The target was an anti-sigma factor antagonist from an unclassified member of the Spirochaetota, with this sequence: MEKITIQKAKNLIEIHINGNLNIHSIDLLENKFRDVLSESGLTNTIIVNCEKLDSIDSSGLGMLISLSKQTEKKEIDFYLYGLSRKISALFDISNLDKYFKIISEEEYRSLKE

The starting binder was a nanobody (VHH), with this sequence: EVQLVESGGGLVQPGGSLRLSCAASGRTDGVYRGGWYRQAPGKGRELVAGIKVRSGEIGYADSVKGRFTISRDNAKNTLYLQMNSLRPEDTAVYYCAFRPRYPLNAPPGSWTYWGQGTLVTVSS

Predicted complex (target, then binder):
């Protein structure tokens, strides 16, 4: 299974993070994200799908914050989806649940239709 | 509150041209993206041309690249779509949309302002 996979649709790009996001994997995510952002035009939404994200450390969290800021500069909406209970608890403790727009399954399906 | 009014639709022969206008009124501060969507009978709404207000970046769906041009007149608060070399598959109701910056506490999509739509029919 690839650690980072990309699905492109109309004006939305979905990025799947599979496994761990830590100091050893953040560069791969950043490189894939840079490629996604180099595409100009219709993209107005990026969803980071975390359903298969098993663990994240401070480097991983910092990377997500950096990517969110980059999408803001590009006028692209940035959403997180599918955080496990374990990782949601980590976001809660770190107050990152108030920093990121974490979307529900209903919201996710609505954006994908 | 933002109100959007599209105009310029109509019946045109294949190969013809139309220019759609979208006049915005009301409070338009904070608008970050403008765009033109279309919806053909029995199909979903498709974004065909978009403009990012702050950067000026413009994008087009592959089906309309080279034929459609989006532009904006800041002084008149108006978004335009110049449609050239029209084809029967371009037949649809065309909607303009303005989308403000997304605040963290709100449901996705709750910010988009839509016009009423203007019908474009491309037929012999």
């Amino acid at each position: 299974m690839e650690k980072i996979t990309i699905q492109k649709a109309k004006n939305l790009i979905e990025i799947h993070i599979n496994g761990n996001l830590n100091i050893h994997s953040i560069d791969l995510l950043e490189n894939k994200f840079r490629d996604v952002l180099s595409e100009s035009g219709l993209t107005n939404t990026i969803i980071v799908n975390c359903e298969k994200l098993d663990s994240i450390d401070s480097s991983g969290l910092g990377m997500l914050i950096s990517l969110s800021k980059q999408t803001e500069k590009k006028e692209i909406d940035f959403y997180l989806y599918g955080l496990s209970r374990k990782i949601s608890a980590l976001f809660d403790i770190s107050n990152l649940d108030k920093y990121f727009k974490i979307i529900s399954e209903e919201e996710y399906r609505s954006l994908k239709e | 509150e933002v109100q959007l009014v599209e105009s310029g639709g109509g019946l045109v022969q294949p190969g013809g041209s139309l220019r759609l206008s979208c006049a915005a009124s009301g409070r338009t501060d904070g608008v970050y993206r403008g765009g033109w969507y279309r919806q053909a009978p029995g199909k979903g709404r498709e974004l065909v041309a978009g403009i990012k207000v702050r950067s000026g970046e413009i994008g087009y769906a592959d089906s309309v690249k080279g034929r459609f041009t989006i532009s904006r007149d800041n002084a008149k608060n108006t978004l335009y779509l110049q449609m050239n070399s029209l084809r029967p598959e371009d037949t649809a109701v065309y909607y303009c949309a303005f989308r403000p910056r997304y605040p963290l506490n709100a449901p996705p999509g709750s910010w988009t302002y839509w016009g009423q739509g203007t019908l474009v029919t491309v037929s012999s």

Residues are numbered sequentially along each chain, without an antibody numbering scheme. Every structure and every effect on binding described here came from computation, and none was measured.

The site combined charged and nonpolar surfaces. The nanobody's CDR1 and CDR2 gathered around the target's loop residue E75, reaching the nearby strand residue D77 and the loop from G41 to N44. CDR3 formed salt bridges with the target's E72 and D77 and lay across its Y79, K101, E107 and L111. Framework residue L47 rested on the target's N11 and L42. Each step was compared with the reference, meaning the best design so far, which at first was the starting nanobody.

The first step changed R to I at position 54, in CDR2, and the variant ranked higher. Like the arginine, I54 lay against the target's E75 and hydrogen-bonded to it through the backbone, which requires no particular side chain. Elsewhere, the binder's E57 lost its bond to the target's G41, and its L104 left the target's Y99. These contacts did not explain the gain. The variant became the reference.

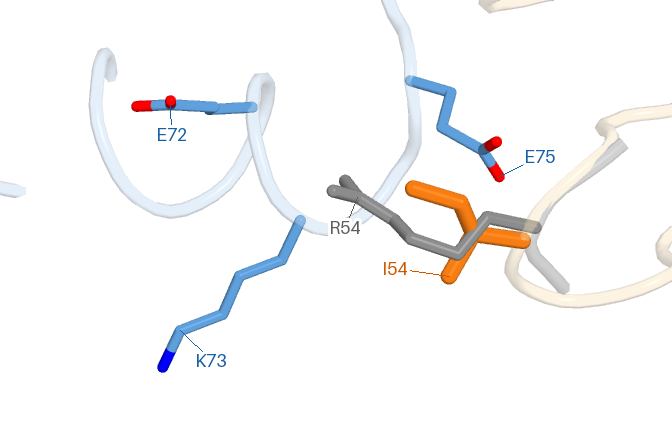
R to I at position 54 near the target's E72, K73 and E75, with the old side chain gray, the new one orange and target residues blue. Here and below, any dashes link polar atoms that lie close in one sampled model; only those that persist from model to model count as bonds in the text.

The next step combined R to N at position 33, in CDR1, with G to Q at position 59, in CDR2. It came out behind in the prediction, with no reliable bound arrangement. R33 had touched the target's N44, hydrogen-bonded to the E75 backbone and formed a salt bridge with D77, which a short, neutral asparagine cannot do. Glutamine also added bulk where glycine had grazed the target's G41 and L42. Either edit could have been responsible.

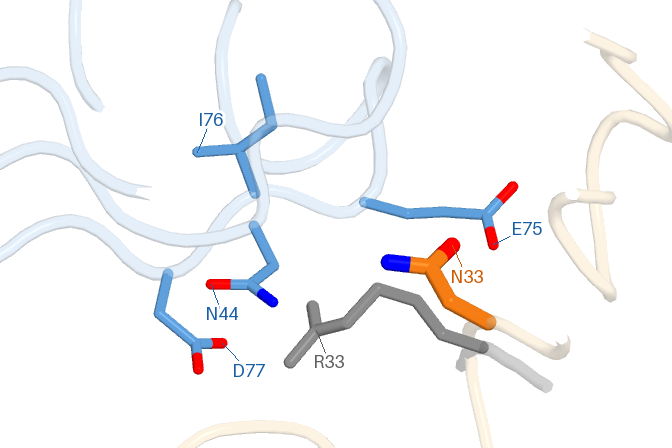
R to N at position 33, with the target's N44, E75, I76 and D77.

Y to R at position 32, in CDR1, together with L to I at position 104, in CDR3, was expected to hurt. Y32 had rested on the target's E75, and L104 on its K98, F100 and K101. The variant could not be placed with confidence, so it was unclear whether losing the aromatic ring or moving the aliphatic branch point mattered more.

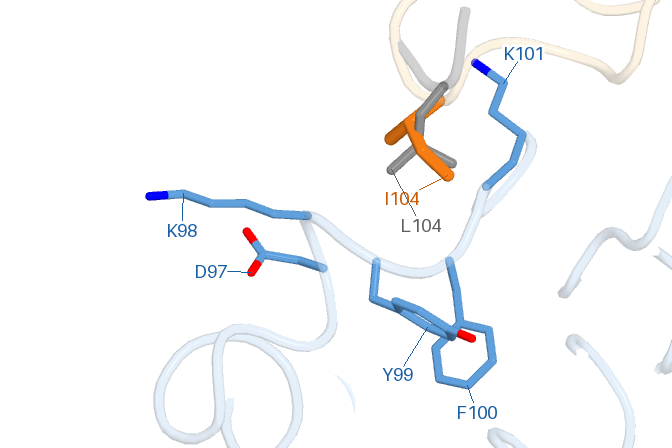
L to I at position 104, with target residues D97 to K101.

Two CDR3 edits, Y to V at position 102 and P to V at position 108, gave a design expected to be a stronger binder. Y102 no longer held a steady contact in the reference, and V102 had none either. V108 kept proline's packing on the target's Y79, E107 and L111, gave up K101 and I103, and added a backbone hydrogen bond to E107. Valine has the backbone NH that proline lacks, which may have helped, although neither edit was tested alone. The binder's L104 also regained the target's Y99. Both edits were carried forward.

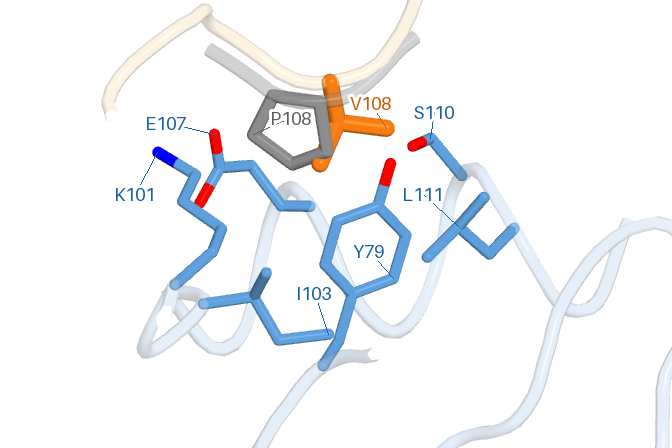
P to V at position 108, with the target's Y79, K101, I103, E107, S110 and L111.

With P to L at position 103 and L to V at position 104, the design ranked lower. L103 only brushed the target's K101. Whereas L104 had covered target residues K98 to K101, the shorter valine packed on K98 and F100 and made a backbone hydrogen bond to K101. The binder's R99 and V102 gained contacts with the target's Y79, but these perhaps failed to offset reduced packing or a loop loosened by losing proline.

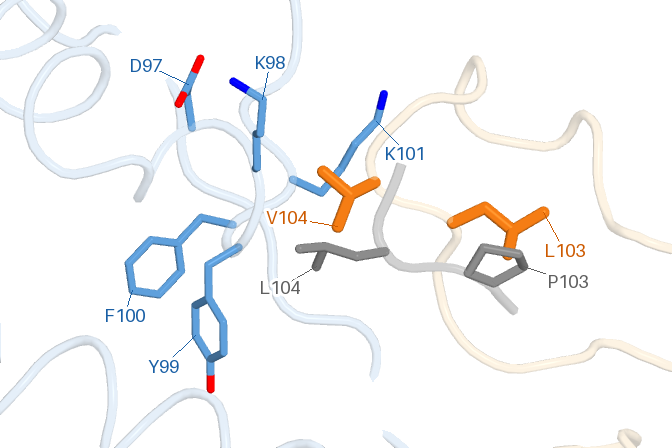
L to V at position 104 and P to L at position 103, with target residues D97 to K101.

A single edit in CDR2, S to T at position 55, ranked worse. Both residues hydrogen-bonded to the target's E75 through backbone and side chain, and the variant even gained backbone bonds from CDR3 to the target's K101. The contacts offered no explanation, though threonine's extra methyl group may have suited the loop less well.

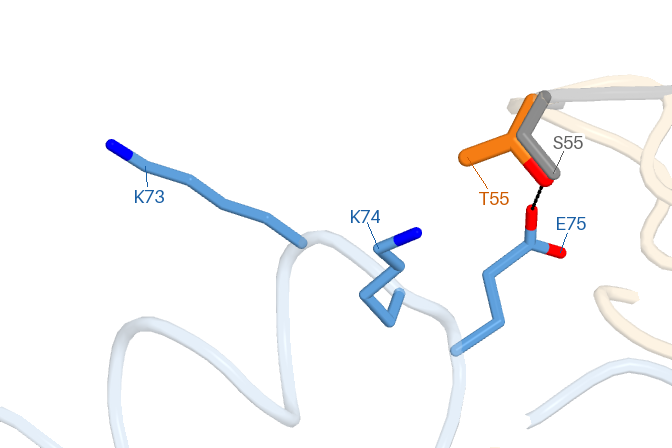
S to T at position 55, with the target's K73, K74 and E75.

Changing R to H at position 33 and A to T at position 106, in CDR3, was expected to weaken binding. H33 still touched the target's N44 and bonded to the E75 backbone, but the salt bridge to D77 disappeared, consistent with histidine being shorter and mostly neutral. T106 made a backbone bond to the target's K101, which alanine had only skimmed, and the binder's R99 gained bonds to the target's N44 and T45. The lost charge pair plausibly outweighed these additions.

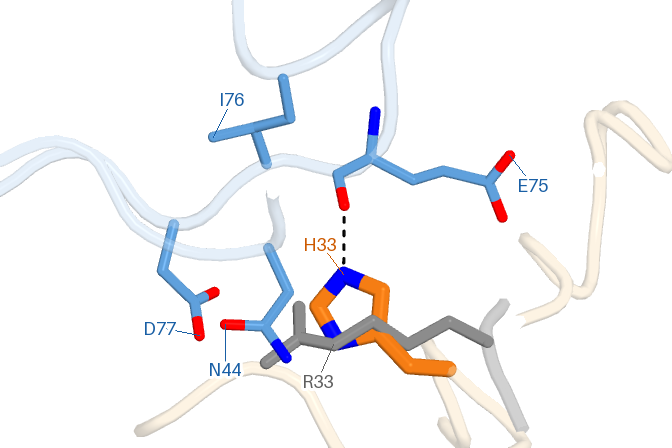
R to H at position 33, with the target's N44, E75, I76 and D77.

Y to H at position 32, made alone, came out behind in the prediction. Histidine lay against the target's E75 as tyrosine had, and the binder's R33 gained packing there too. No lost contact accounted for the result, but the smaller ring may have covered the glutamate less effectively.

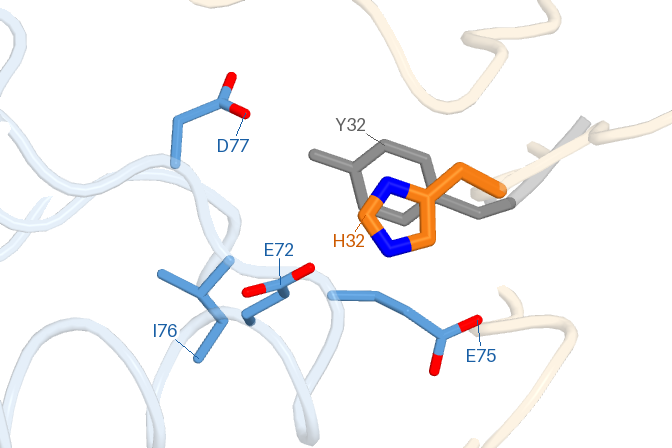
Y to H at position 32, with the target's E72, E75, I76 and D77.

The step pairing I to N at position 58 with G to H at position 59 ranked far lower and gave no dependable pose. These CDR2 residues had made only glancing contact, I58 with the target's G41 and G59 with its G41 and L42. Such light contact does not guarantee spare room: histidine may have crowded the target loop, or asparagine may have removed nonpolar support within the nanobody.

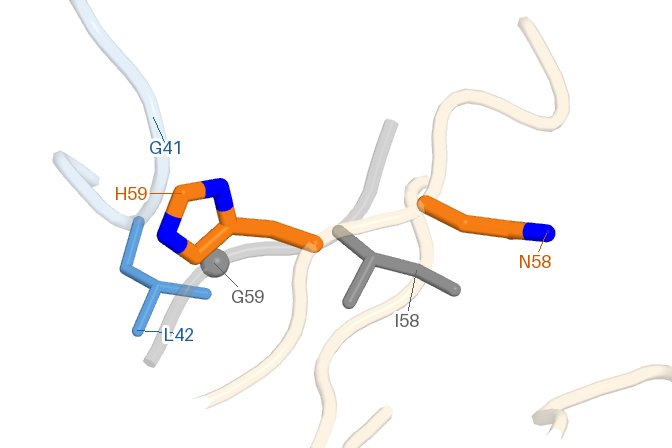
G to H at position 59 and I to N at position 58, with the target's G41 and L42.

L to K at position 104 and P to R at position 107 left the ranking about level. K104 traded leucine's packing on target residues K98 to K101 for a hydrogen bond to the target's S68. R107 found no stable partner, where proline had lightly touched the target's K101 and E107. The leucine contacts thus appeared replaceable in this combination, but the reference was kept.

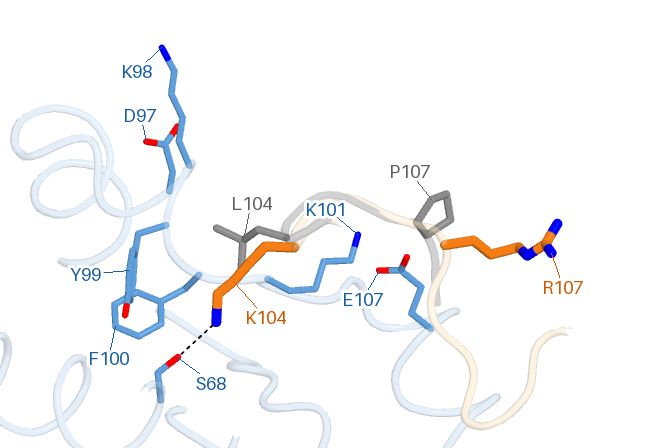
L to K at position 104 and P to R at position 107, with the target's S68, D97 to K101 and E107.

I to R at position 54, with V to I at position 108, also made little difference in the prediction. R54 kept the contacts with the target's E75 and added a hydrogen bond to the E72 backbone. I108 extended the packing to the target's I103 but lost the backbone bond to E107, while the binder's L47 left the target's N11. Gains and losses may have cancelled, and neither edit was kept.

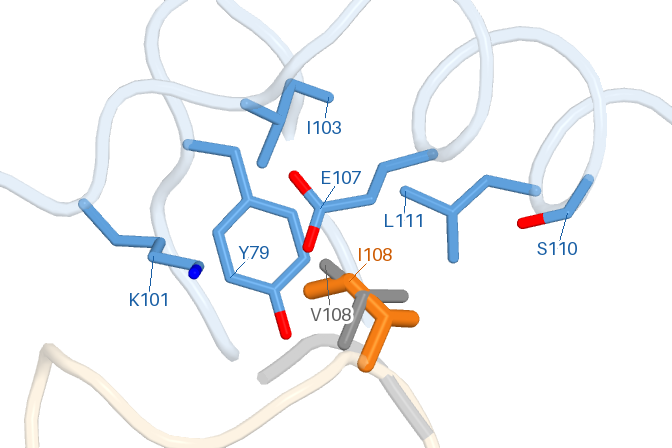
V to I at position 108, with the target's Y79, K101, I103, E107, S110 and L111.

R to K at position 99 and P to M at position 107, both in CDR3, ranked worse. Lysine preserved the salt bridge to the target's D77, and methionine packed on its E107 more substantially than proline had. With no contact clearly to blame, the cost might have come from losing arginine's broad guanidinium group or proline's rigidity.

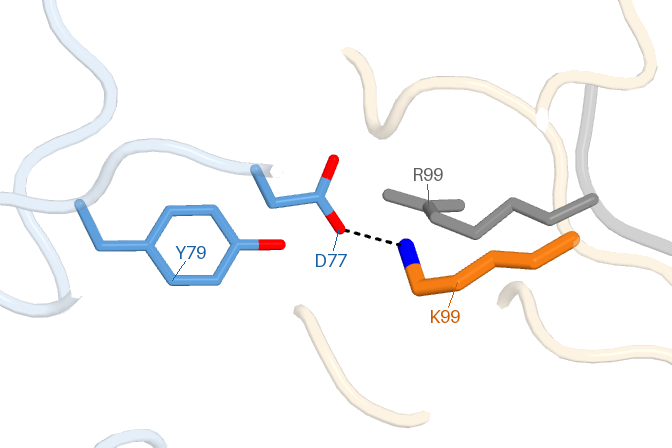
R to K at position 99, with the target's D77 and Y79.

R to P at position 33 combined with S to M at position 55 was expected to be a much weaker binder, and its placement on the target was uncertain. Proline could not replace arginine's salt bridge to the target's D77, and methionine lacked the hydroxyl with which serine bonded to E75. The edits therefore removed polar groups from neighbouring parts of the site at once.

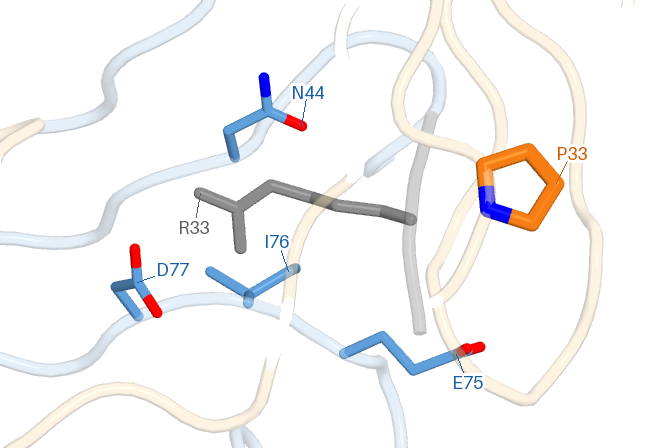
R to P at position 33, laid onto the reference's pose, with the target's N44, E75, I76 and D77.

In CDR2, K to Y at position 52 and I to T at position 58 came out far behind in the prediction, without a convincing complex. K52 had lain along the target's E75 and hydrogen-bonded to the backbone of G41 and T43. A flexible chain ending in an amine suits such backbone oxygens, and a rigid ring probably could not imitate it. Threonine's share, at a position just touching the target's G41, could not be separated.

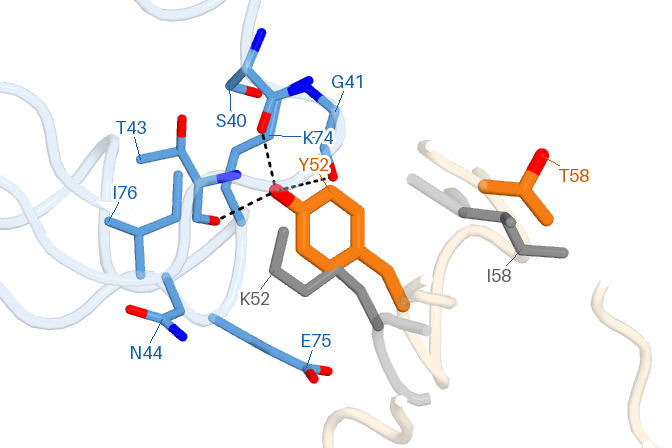
K to Y at position 52 and I to T at position 58, with the target's S40, G41, T43, N44, K74, E75 and I76.

G to V at position 34, in CDR1, together with I to R at position 54, ranked higher. Neither residue at 34 contacted the target steadily. R54 retained the contacts with the target's E75 and added hydrogen bonds to the backbone of E72 and K73, at a helix end where positive charge is often favorable. The binder's R33 and K52 also gained packing on the target's E75 and I76, respectively. Because R54 had shown no advantage in earlier designs, V34 may have helped by steadying the loops, although it was never tested alone. This variant became the reference.

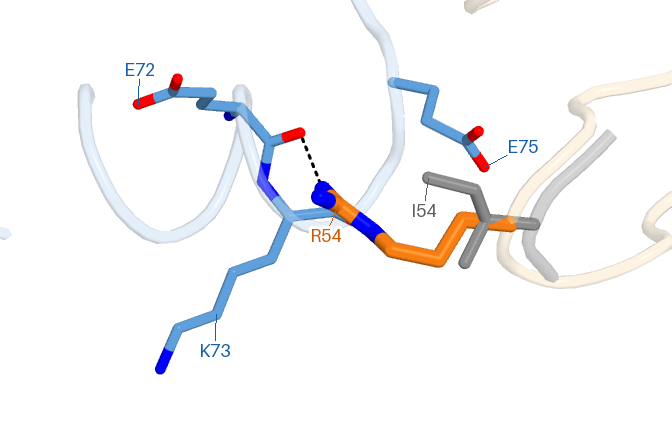
I to R at position 54, with the target's E72, K73 and E75.

R to H at position 33 with L to V at position 104 ranked lower. Histidine kept the contact with the target's N44 and the bond to the E75 backbone, but again lost the D77 salt bridge. Valine packed on target residues K98 to F100 and no longer on K101. The binder's Y32 also lost a bond to the target's E72 backbone, and K52 left the target's I76, suggesting a wider loosening.

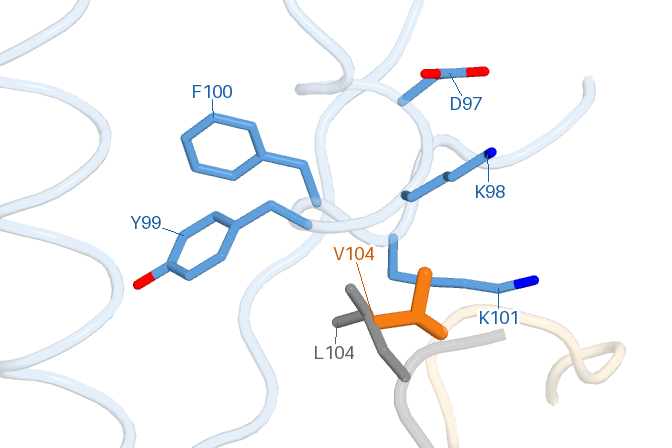
L to V at position 104, with target residues D97 to K101.

Y to L at position 32 and G to F at position 59 were together expected to hurt greatly, and no trustworthy pose emerged. Y32 had packed on the target's E75 and hydrogen-bonded to the E72 backbone, and leucine had neither its ring nor its hydroxyl. Phenylalanine introduced a large group beside the target's G41 and L42. Every larger residue tried at position 59 had accompanied an uncertain pose, though always alongside another edit.

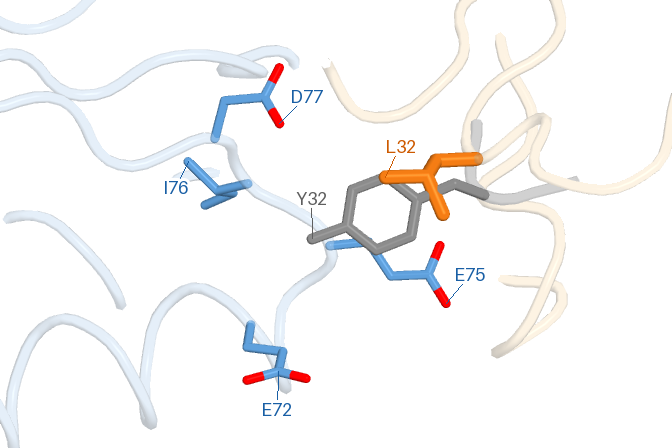
Y to L at position 32, with the target's E72, E75, I76 and D77.

The best design overall was the reference established by G to V at position 34 and I to R at position 54. Its sequence was: EVQLVESGGGLVQPGGSLRLSCAASGRTDGVYRVGWYRQAPGKGRELVAGIKVRSGEIGYADSVKGRFTISRDNAKNTLYLQMNSLRPEDTAVYYCAFRPRVPLNAPVGSWTYWGQGTLVTVSS

It ranked far higher than the starting nanobody, with a moderately confident predicted interface. Since position 54 had returned to arginine, it differed from the start only by valines at positions 34, 102 and 108.

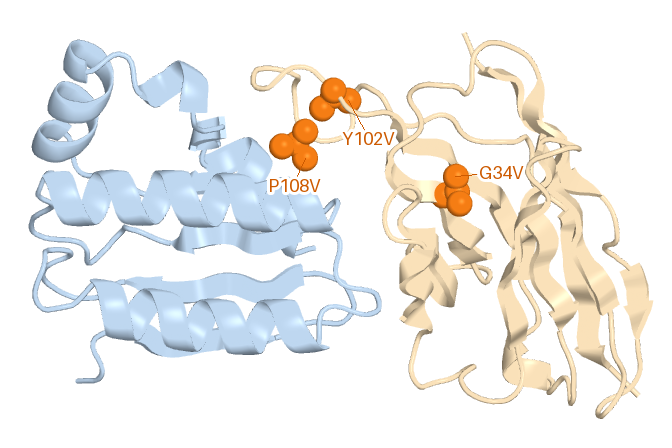
The whole final complex, with the target pale blue, the binder pale orange and side chains that differ from the start as orange spheres.

The predictions favored a binder that surrounded the target's E75 and supplied positive charge to its D77 and E72. On the binder, this meant tyrosine at 32, a small hydroxyl-bearing serine at 55, lysine at 52 reaching the target's loop backbone, and arginines at 33 and 99 for D77 and at 101 for E72. The preferences at 32 and 55 rested on single edits, those at 33, 52 and 99 on paired edits, and position 101 was never varied. Position 54 accepted isoleucine or arginine, depending on context.

In CDR3, the favored design placed valine at 108 against the target's Y79, E107 and L111, with a backbone bond to E107, and leucine at 104 against target residues K98 to K101, although lysine at 104 was tolerated in one pairing. Valines at 34 and 102 accompanied gains without steadily touching the target. The predictions argued against giving up the salt bridge from position 33, putting β-branched residues at 104, making position 58 polar or enlarging glycine 59, with the caution that each of these was tried only in combination.